# Minibinder mutations against a DUF5615 family PIN-like protein

The target is a bacterial DUF5615 family PIN-like protein.

Target sequence: MKLLFDQNISPRLVRRLADIYADSIHIREIGLRDADDSVIWDYAKLHDFTIVSKDSDFQQRSLLYGSPPKFIWLRVGN

Starting binder: MEEESEERRRRKLYISVLGAQMNYKNLKRFIKVLLEQYDIYTDPDRIYFKFKREGGRDIVEVEVEPED

Backbone model:
């Protein structure tokens, strides 16, 4: 399983999780940091990434369009 | 008023994992690393997974029981 971390997620997570998610990348590594969510969605689908993001837009897309791509939605509220 | 006092001692944090089929060990590691990134340090035994099905999708919500 390989992860694509969205711009709103720290790129440090790529390094810290590299032992279990070795092929994971941050969105800035592929030049899509300013891309629309639809472009990011299609990229992840094409390349078999699982999206990791705090953005609810990807959750809404997952509910409407289904997998692929898979999505991990981070709602760290307190 | 007593309910508010008890709720303040239990801080609930949640992380939704949608459509992912994850190894339980790797999920715990992922969640722990993620929480530490946000300065939240917790015992793995205080991490609870809530599995839900919404709109034909499998959803994993993660709750973290706060420390006393």
């Amino acid at each position: 399983m390989k992860l694509l971390f969205d711009q709103n997620i720290s790129p440090r997570l790529v390094r810290r999780l590299a032992d279990i998610y070795a092929d994971s990348i941050h969105i800035r590594e592929i030049g899509l940091r300013d891309a629309d969510d639809s472009v990011i969605w299609d990229y992840a689908k094409l390349h078999d990434f699982t999206i990791v993001s705090k953005d609810s837009d990807f959750q809404q897309r997952s509910l409407l369009y289904g997998s692929p791509p898979k999505f991990i939605w981070l709602r760290v509220g307190n | 008023m007593e309910e508010e006092s008890e709720e303040r001692r239990r801080r609930k944090l949640y992380i939704s994992v949608l459509g992912a089929q994850m190894n339980y060990k790797n999920l715990k590691r992922f969640i722990k690393v993620l929480l530490e990134q946000y300065d939240i340090y917790t015992d793995p035994d205080r991490i609870y997974f809530k599995f839900k099905r919404e709109g034909g999708r499998d959803i994993v919500e993660v709750e973290v029981e706060p420390e006393d």

All structures and binding changes described here are computational predictions, and none has been checked by experiment.

## The binder's first strand, adjoining loop and second helix

M22Y+Q37L is predicted to leave binding about the same. Neither the starting design nor this mutant, with a loop tyrosine and a leucine in helix 2, has a reliable placement on the target. The starting design remains the current lead.

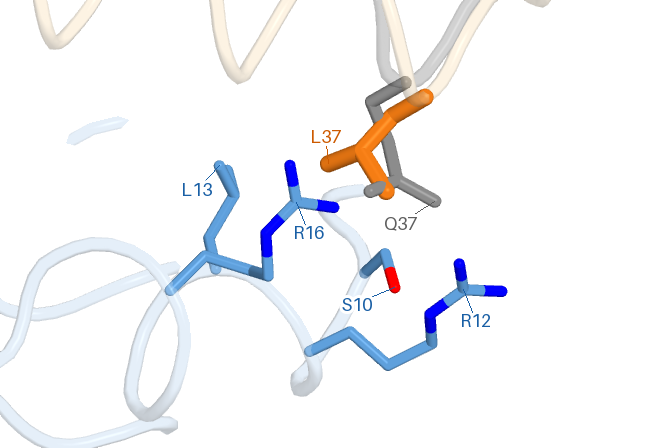
Q37L near target R12, L13 and R16, with the old side chain gray, the new one orange and target residues blue. These views use one predicted model apiece and draw its polar contacts as dashes; some don't hold up in repeat predictions, and the text doesn't count them.

I15V+L18T also makes no appreciable difference to predicted binding. It shortens two hydrophobic side chains in strand 1 and makes one polar, but the complex stays undefined.

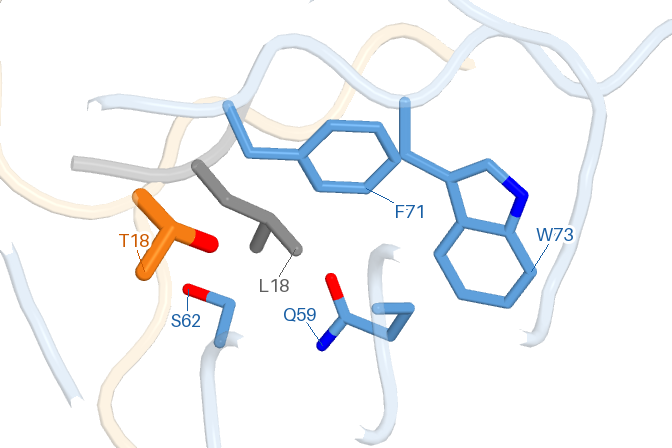
L18T with target Q59, S62, F71 and W73.

Y14L+E36M is predicted to diminish binding. It removes an aromatic ring from strand 1 and a charge from helix 2. With no dependable model of either complex, contacts cannot explain the decline.

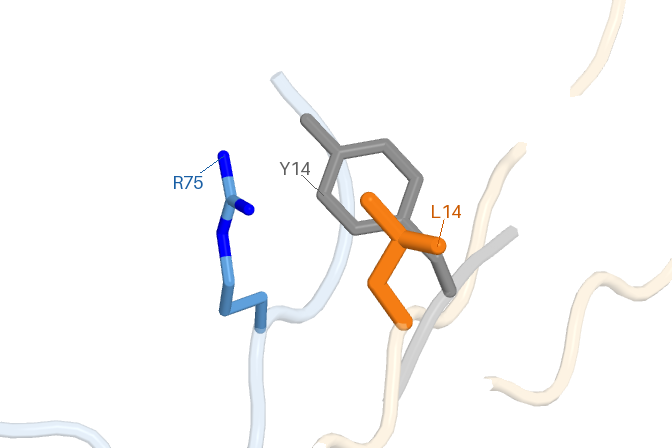
Y14L beside target R75.

A20V leaves predicted binding essentially unchanged. The larger side chain in the loop after strand 1 does not settle the binder on the target, and it is not retained.

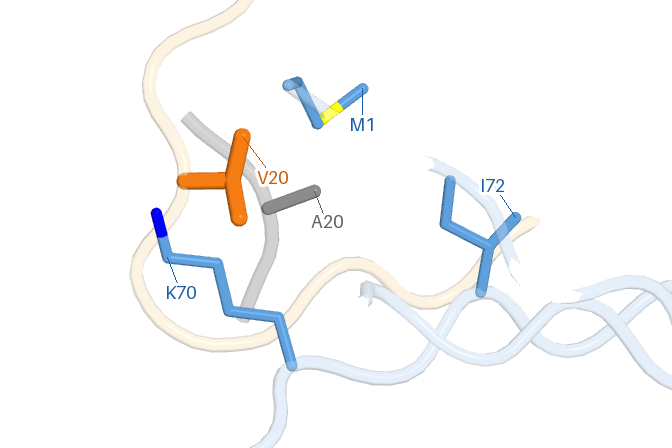
A20V with target M1, K70 and I72.

V17L+E36D is predicted to boost binding greatly and becomes the current lead. A well-defined complex appears, with binder strand 1 hydrogen-bonded along the target strand running from F71 to G77. Binder L17 rests against target I72, while D36 in helix 2 forms a salt bridge with target R16. Leucine's longer reach and the charge pairing could each help, but their contributions are not separated.

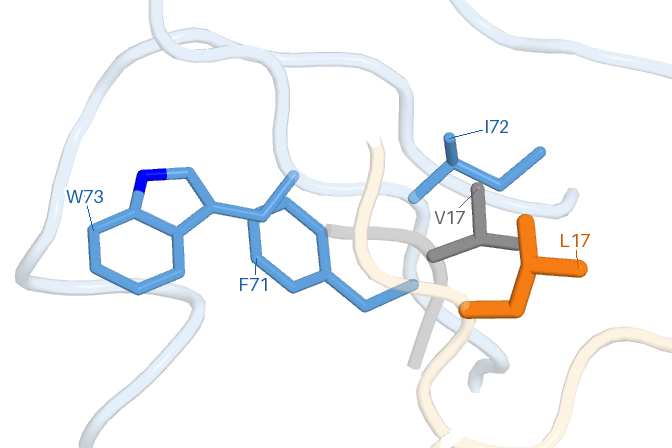
V17L with target F71, I72 and W73.

## The paired strand and its flanking contacts

I15R+R57T is predicted to diminish binding sharply, and the complex loses definition. In the current lead, binder I15 lies against target L74, and R57 in strand 3 hydrogen-bonds to target S62 and S67. The mutant puts a charge at a hydrophobic contact and shortens a far-reaching hydrogen-bond donor. Either could be responsible.

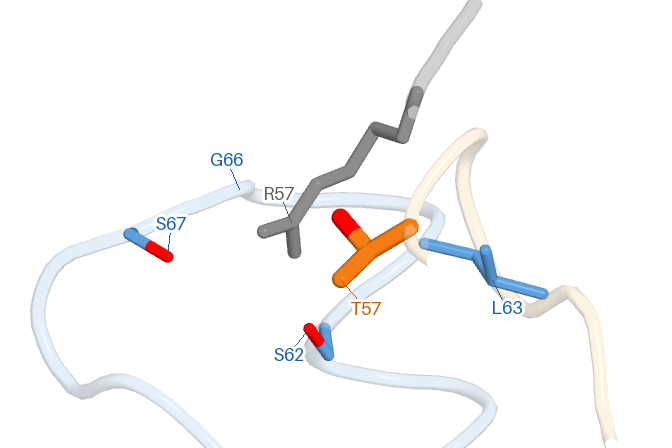
R57T, overlaid on the earlier design's pose, with target S62, L63, G66 and S67.

Binding is predicted to diminish with L34V. Binder L34, in helix 2, spans target L13 and L74, whereas valine only grazes L74. Binder L18 also loses contact with target L63. The shorter side chain probably cannot fill this hydrophobic space.

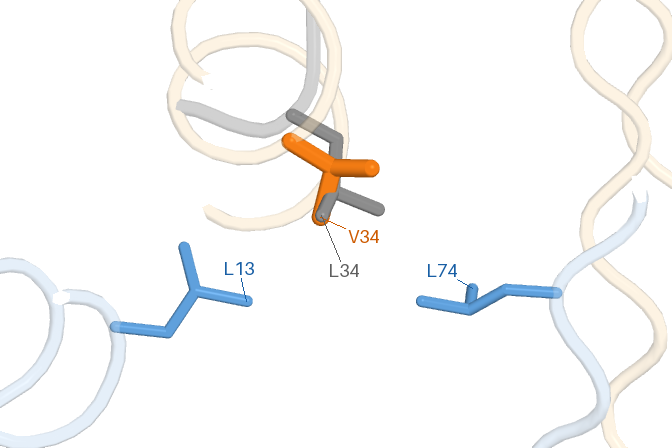
L34V with target L13 and L74.

L13Y+L34K is predicted to diminish binding severely, leaving no reliable placement. Binder L13 only brushes target R75 and V76, so the effect of tyrosine is hard to judge. Lysine brings a charge to the leucine patch that L34 covers, a plausible cause, though not an isolated one.

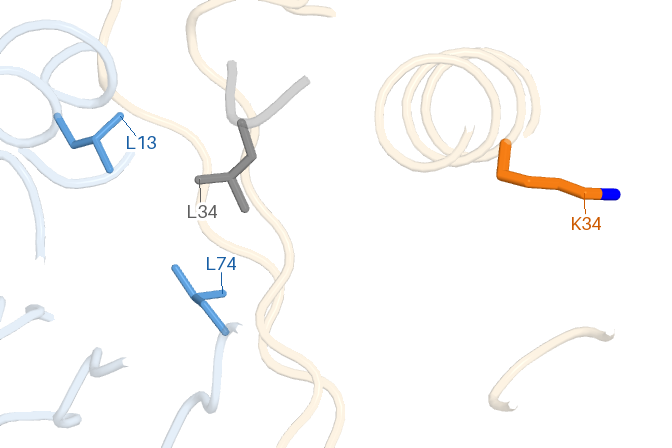
L34K, superimposed on the earlier design's pose, with target L13 and L74.

L18T, now alone, is predicted to diminish binding substantially. Threonine keeps the backbone hydrogen bond to target F71 but gives up leucine's packing against S62, L63 and F71. Binder R11, S16 and A20 also lose contacts, while R57 gains one with L63. In this background, the leucine side chain appears to help seat the whole strand.

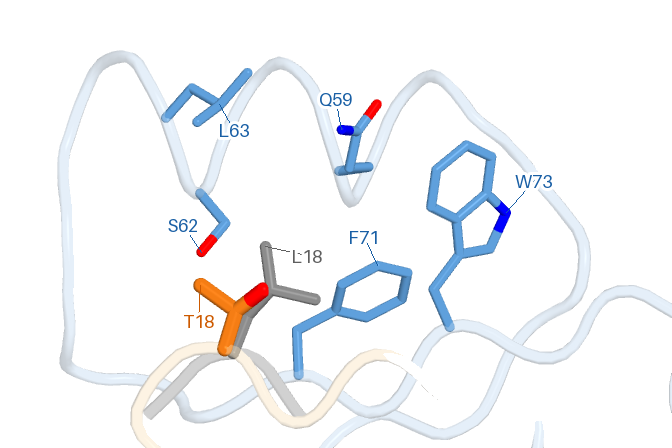
L18T with target Q59, S62, L63, F71 and W73.

Y14F+Y38P brings a steep predicted fall in binding and an undefined complex. Binder Y14 lies along target R75 and pairs with its backbone, while Y38 contacts target K54 and V76. Phenylalanine removes only a hydroxyl, whereas proline removes the aromatic ring and may distort helix 2. Proline is the likelier cause, by inference only.

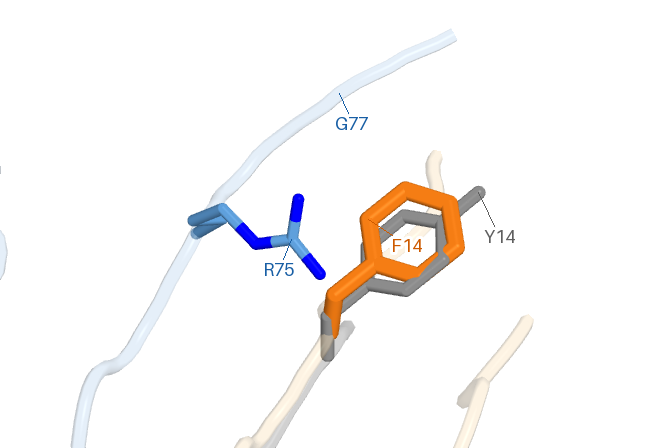
Y14F with target R75 and G77.

R11I+E54Q is predicted to diminish binding markedly. Isoleucine preserves the loop's contact with target V76, and Q54 in strand 2 loses a marginal touch on target L63. Elsewhere, binder V33, Q37 and R57 gain contacts, but S16 loses its hydrogen bond to target R75 and L18 leaves S62 and L63. Removing the two charges may shift the binder, though the local contacts do not explain so large a decline.

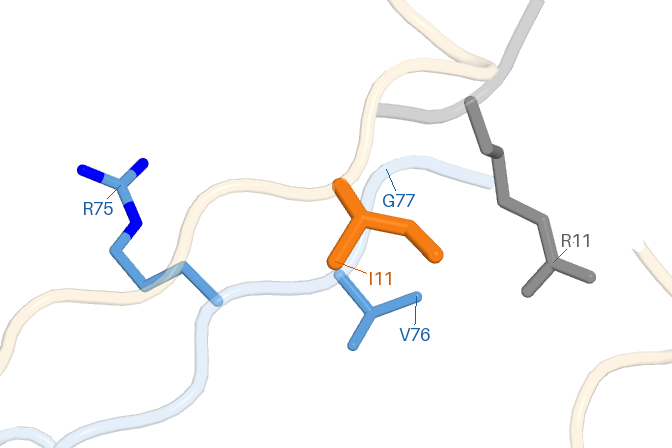
R11I with target R75, V76 and G77, the old binder being laid onto the new pose.

## The loop and the edges of the interface

A20V, applied this time to the V17L+E36D design, is predicted to boost binding and joins the current lead. Alanine reaches only target I72, while valine also reaches M1 and K70. This extra nonpolar coverage seems to outweigh the contacts lost between binder L18 and target S62 and L63, and between binder M22 and target M1. The same mutation had no evident effect in the starting design, suggesting that it helps only once the neighboring strand is seated.

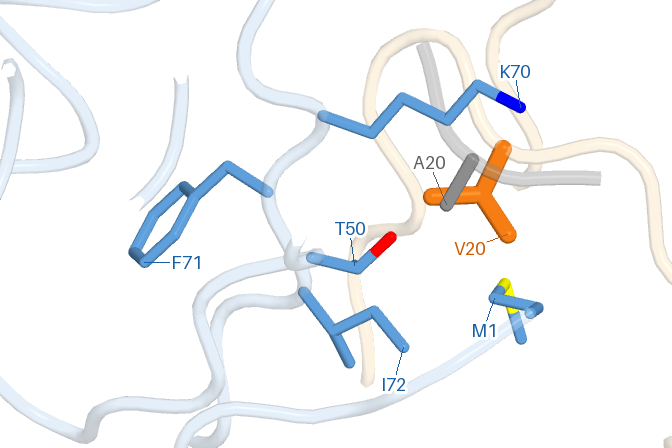
A20V with target M1, T50, K70, F71 and I72.

L13W+E61F is predicted to diminish binding drastically, and no dependable complex remains. Binder L13 sits at the fringe of target R75 and V76, and E61 in strand 3 has no persistent target contact. Two bulky aromatics might disturb the binder's own sheet, but the interface contacts offer little explanation.

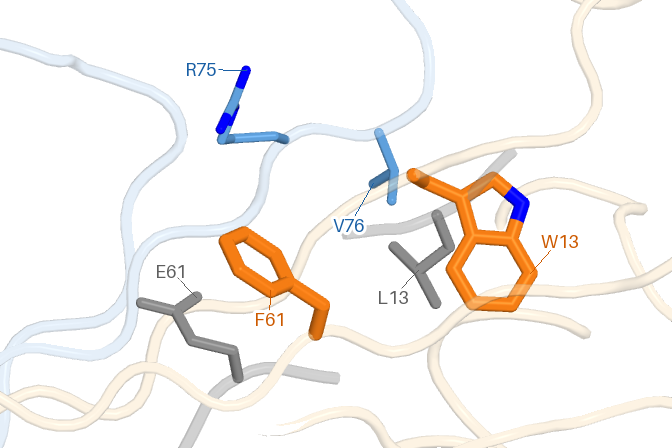
L13W+E61F with target R75 and V76.

N23T+Q37E is predicted to boost binding, and both mutations enter the current lead. Binder Q37 hydrogen-bonds to target R16, whereas E37 forms salt bridges with both R12 and R16 and still lies against target L13. Binder M22 regains target M1, while L34 loses target L13. Loop position 23 makes no lasting contact before or after, so charge complementarity at 37 is the likely explanation, although T23 could act indirectly.

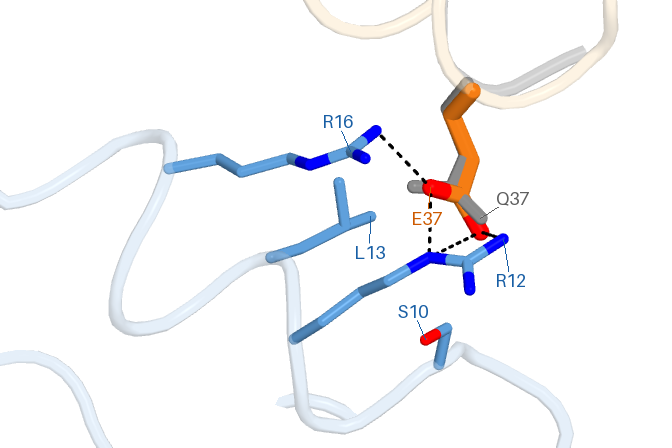
Q37E with target S10, R12, L13 and R16.

## The binder's strand and helix side chains

L18I+R29Q has little effect on predicted binding and is not adopted. Isoleucine keeps both the backbone bond and the packing with target F71. Q29, in helix 2, still touches target I20 but loses arginine's salt bridge to D19 and hydrogen bond to the R16 backbone. Binder S16 also loses packing with target W73. These contacts appear dispensable, unless isoleucine offsets their loss.

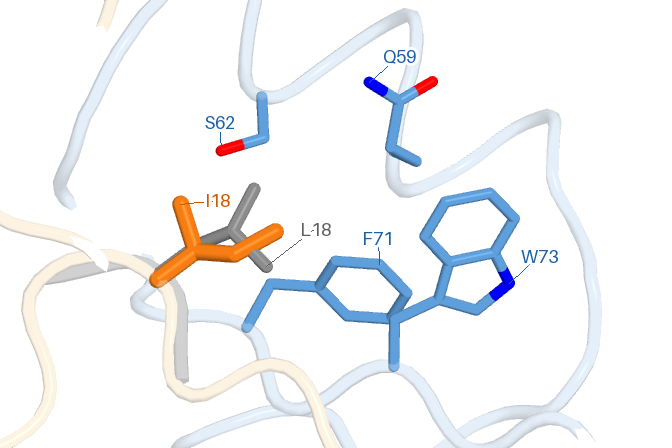
L18I with target Q59, S62, F71 and W73.

L18T+Y38F likewise leaves predicted binding about level, and the current lead stands. F38 keeps tyrosine's contacts with target K54 and V76, suggesting that the ring matters more than the hydroxyl. T18 again retains only its backbone bond to F71, and binder R57 shifts a hydrogen bond from target S62 to the L63 backbone. The contrast with L18T alone may arise because L18 has already left S62 and L63 in this background and has less to lose. Compensation by F38 is also possible.

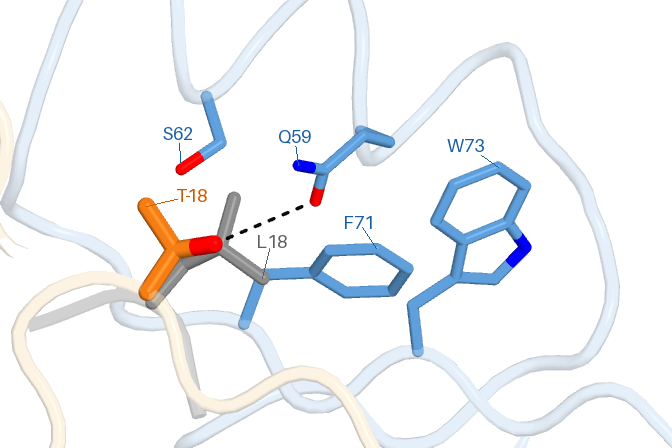
L18T with target Q59, S62, F71 and W73.

K12E+F30W is predicted to diminish binding. Binder E12 keeps the backbone bond to target G77 but reverses the charge. In helix 2, F30 contacts target L17 and I72, and tryptophan extends this to L3, F5, Y21 and V52, with a hydrogen bond to Y21. Binder Y38 gains a hydrogen bond to target K54, while M22 loses target M1 and Y21. The added contacts bring no net benefit, perhaps because the larger ring displaces the loop or because the charge reversal is costly.

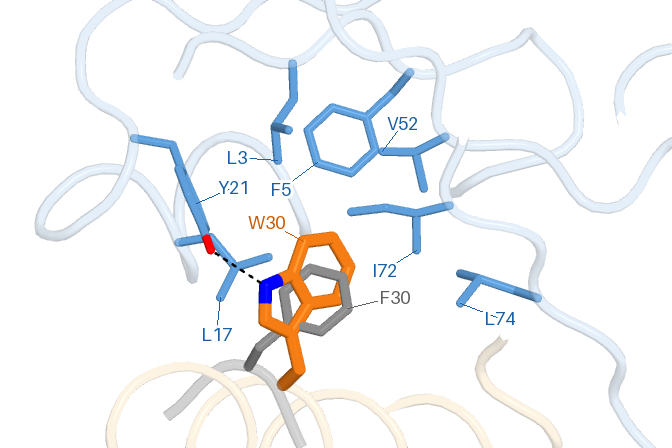
F30W with target L3, F5, L17, Y21, V52, I72 and L74.

L13M+L17N is predicted to diminish binding heavily, with loss of a reliable placement. Methionine is a conservative replacement at the fringe of target R75 and V76. Asparagine puts a polar amide where binder L17 meets target I72, which is the more probable cause.

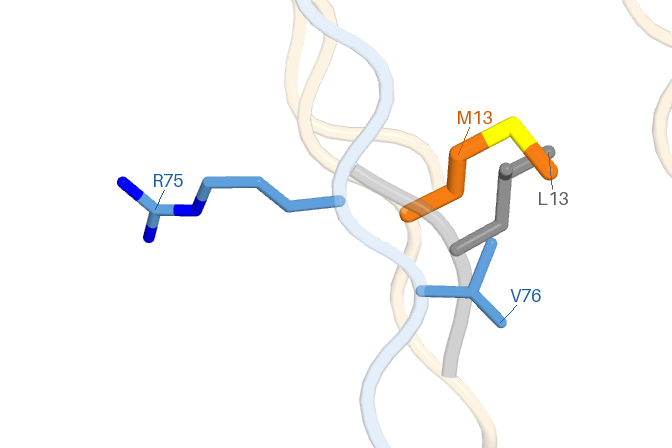
L13M with target R75 and V76.

## What the target wants from a binder

The best design carries V17L+A20V+N23T+E36D+Q37E. It forms a well-defined modelled complex and is predicted to bind far better than the starting design.

Final binder: MEEESEERRRRKLYISLLGVQMTYKNLKRFIKVLLDEYDIYTDPDRIYFKFKREGGRDIVEVEVEPED

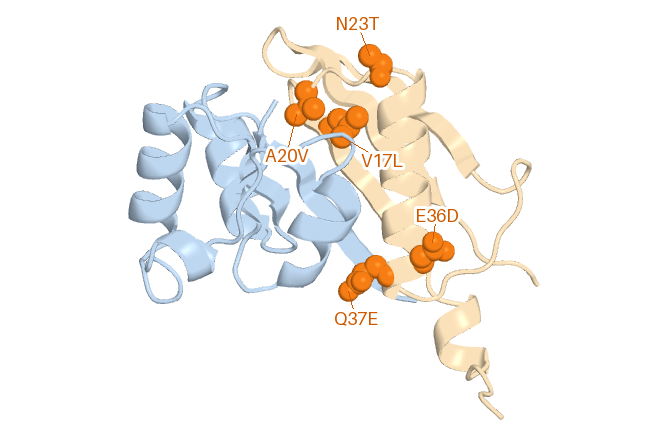
The final complex, with the target pale blue, the binder pale orange and side chains that differ from the start as orange spheres.

The predictions favor a binder strand paired along the target's sheet, with the backbones of binder K12, Y14, S16 and L18 bonded to target G77, R75, W73 and F71, respectively. Hydrophobic side chains accompany this pairing: binder I15 against target L74, L17 against I72, and V20 against M1, K70 and I72. Leucine or isoleucine is the safer choice at 18, since threonine is tolerated only in some contexts.

On helix 2, the predictions favor phenylalanine at 30, leucine at 34 and an aromatic ring at 38. Glutamate at 37 complements target R12 and R16. D36 arrives with the largest predicted gain, but its salt bridge is absent from the final model. In strand 3, binder R57 hydrogen-bonds to target S62 and E61 pairs with target R75, though neither is tested alone.

The clearest change to avoid is shortening binder L34. Paired mutations also argue, less directly, against charged or polar residues at binder positions 15, 17 and 34, proline at 38, bulky aromatics at 13, and removal of the charges at 11 and 54. Extra contacts, such as those made by W30, do not by themselves ensure stronger predicted binding.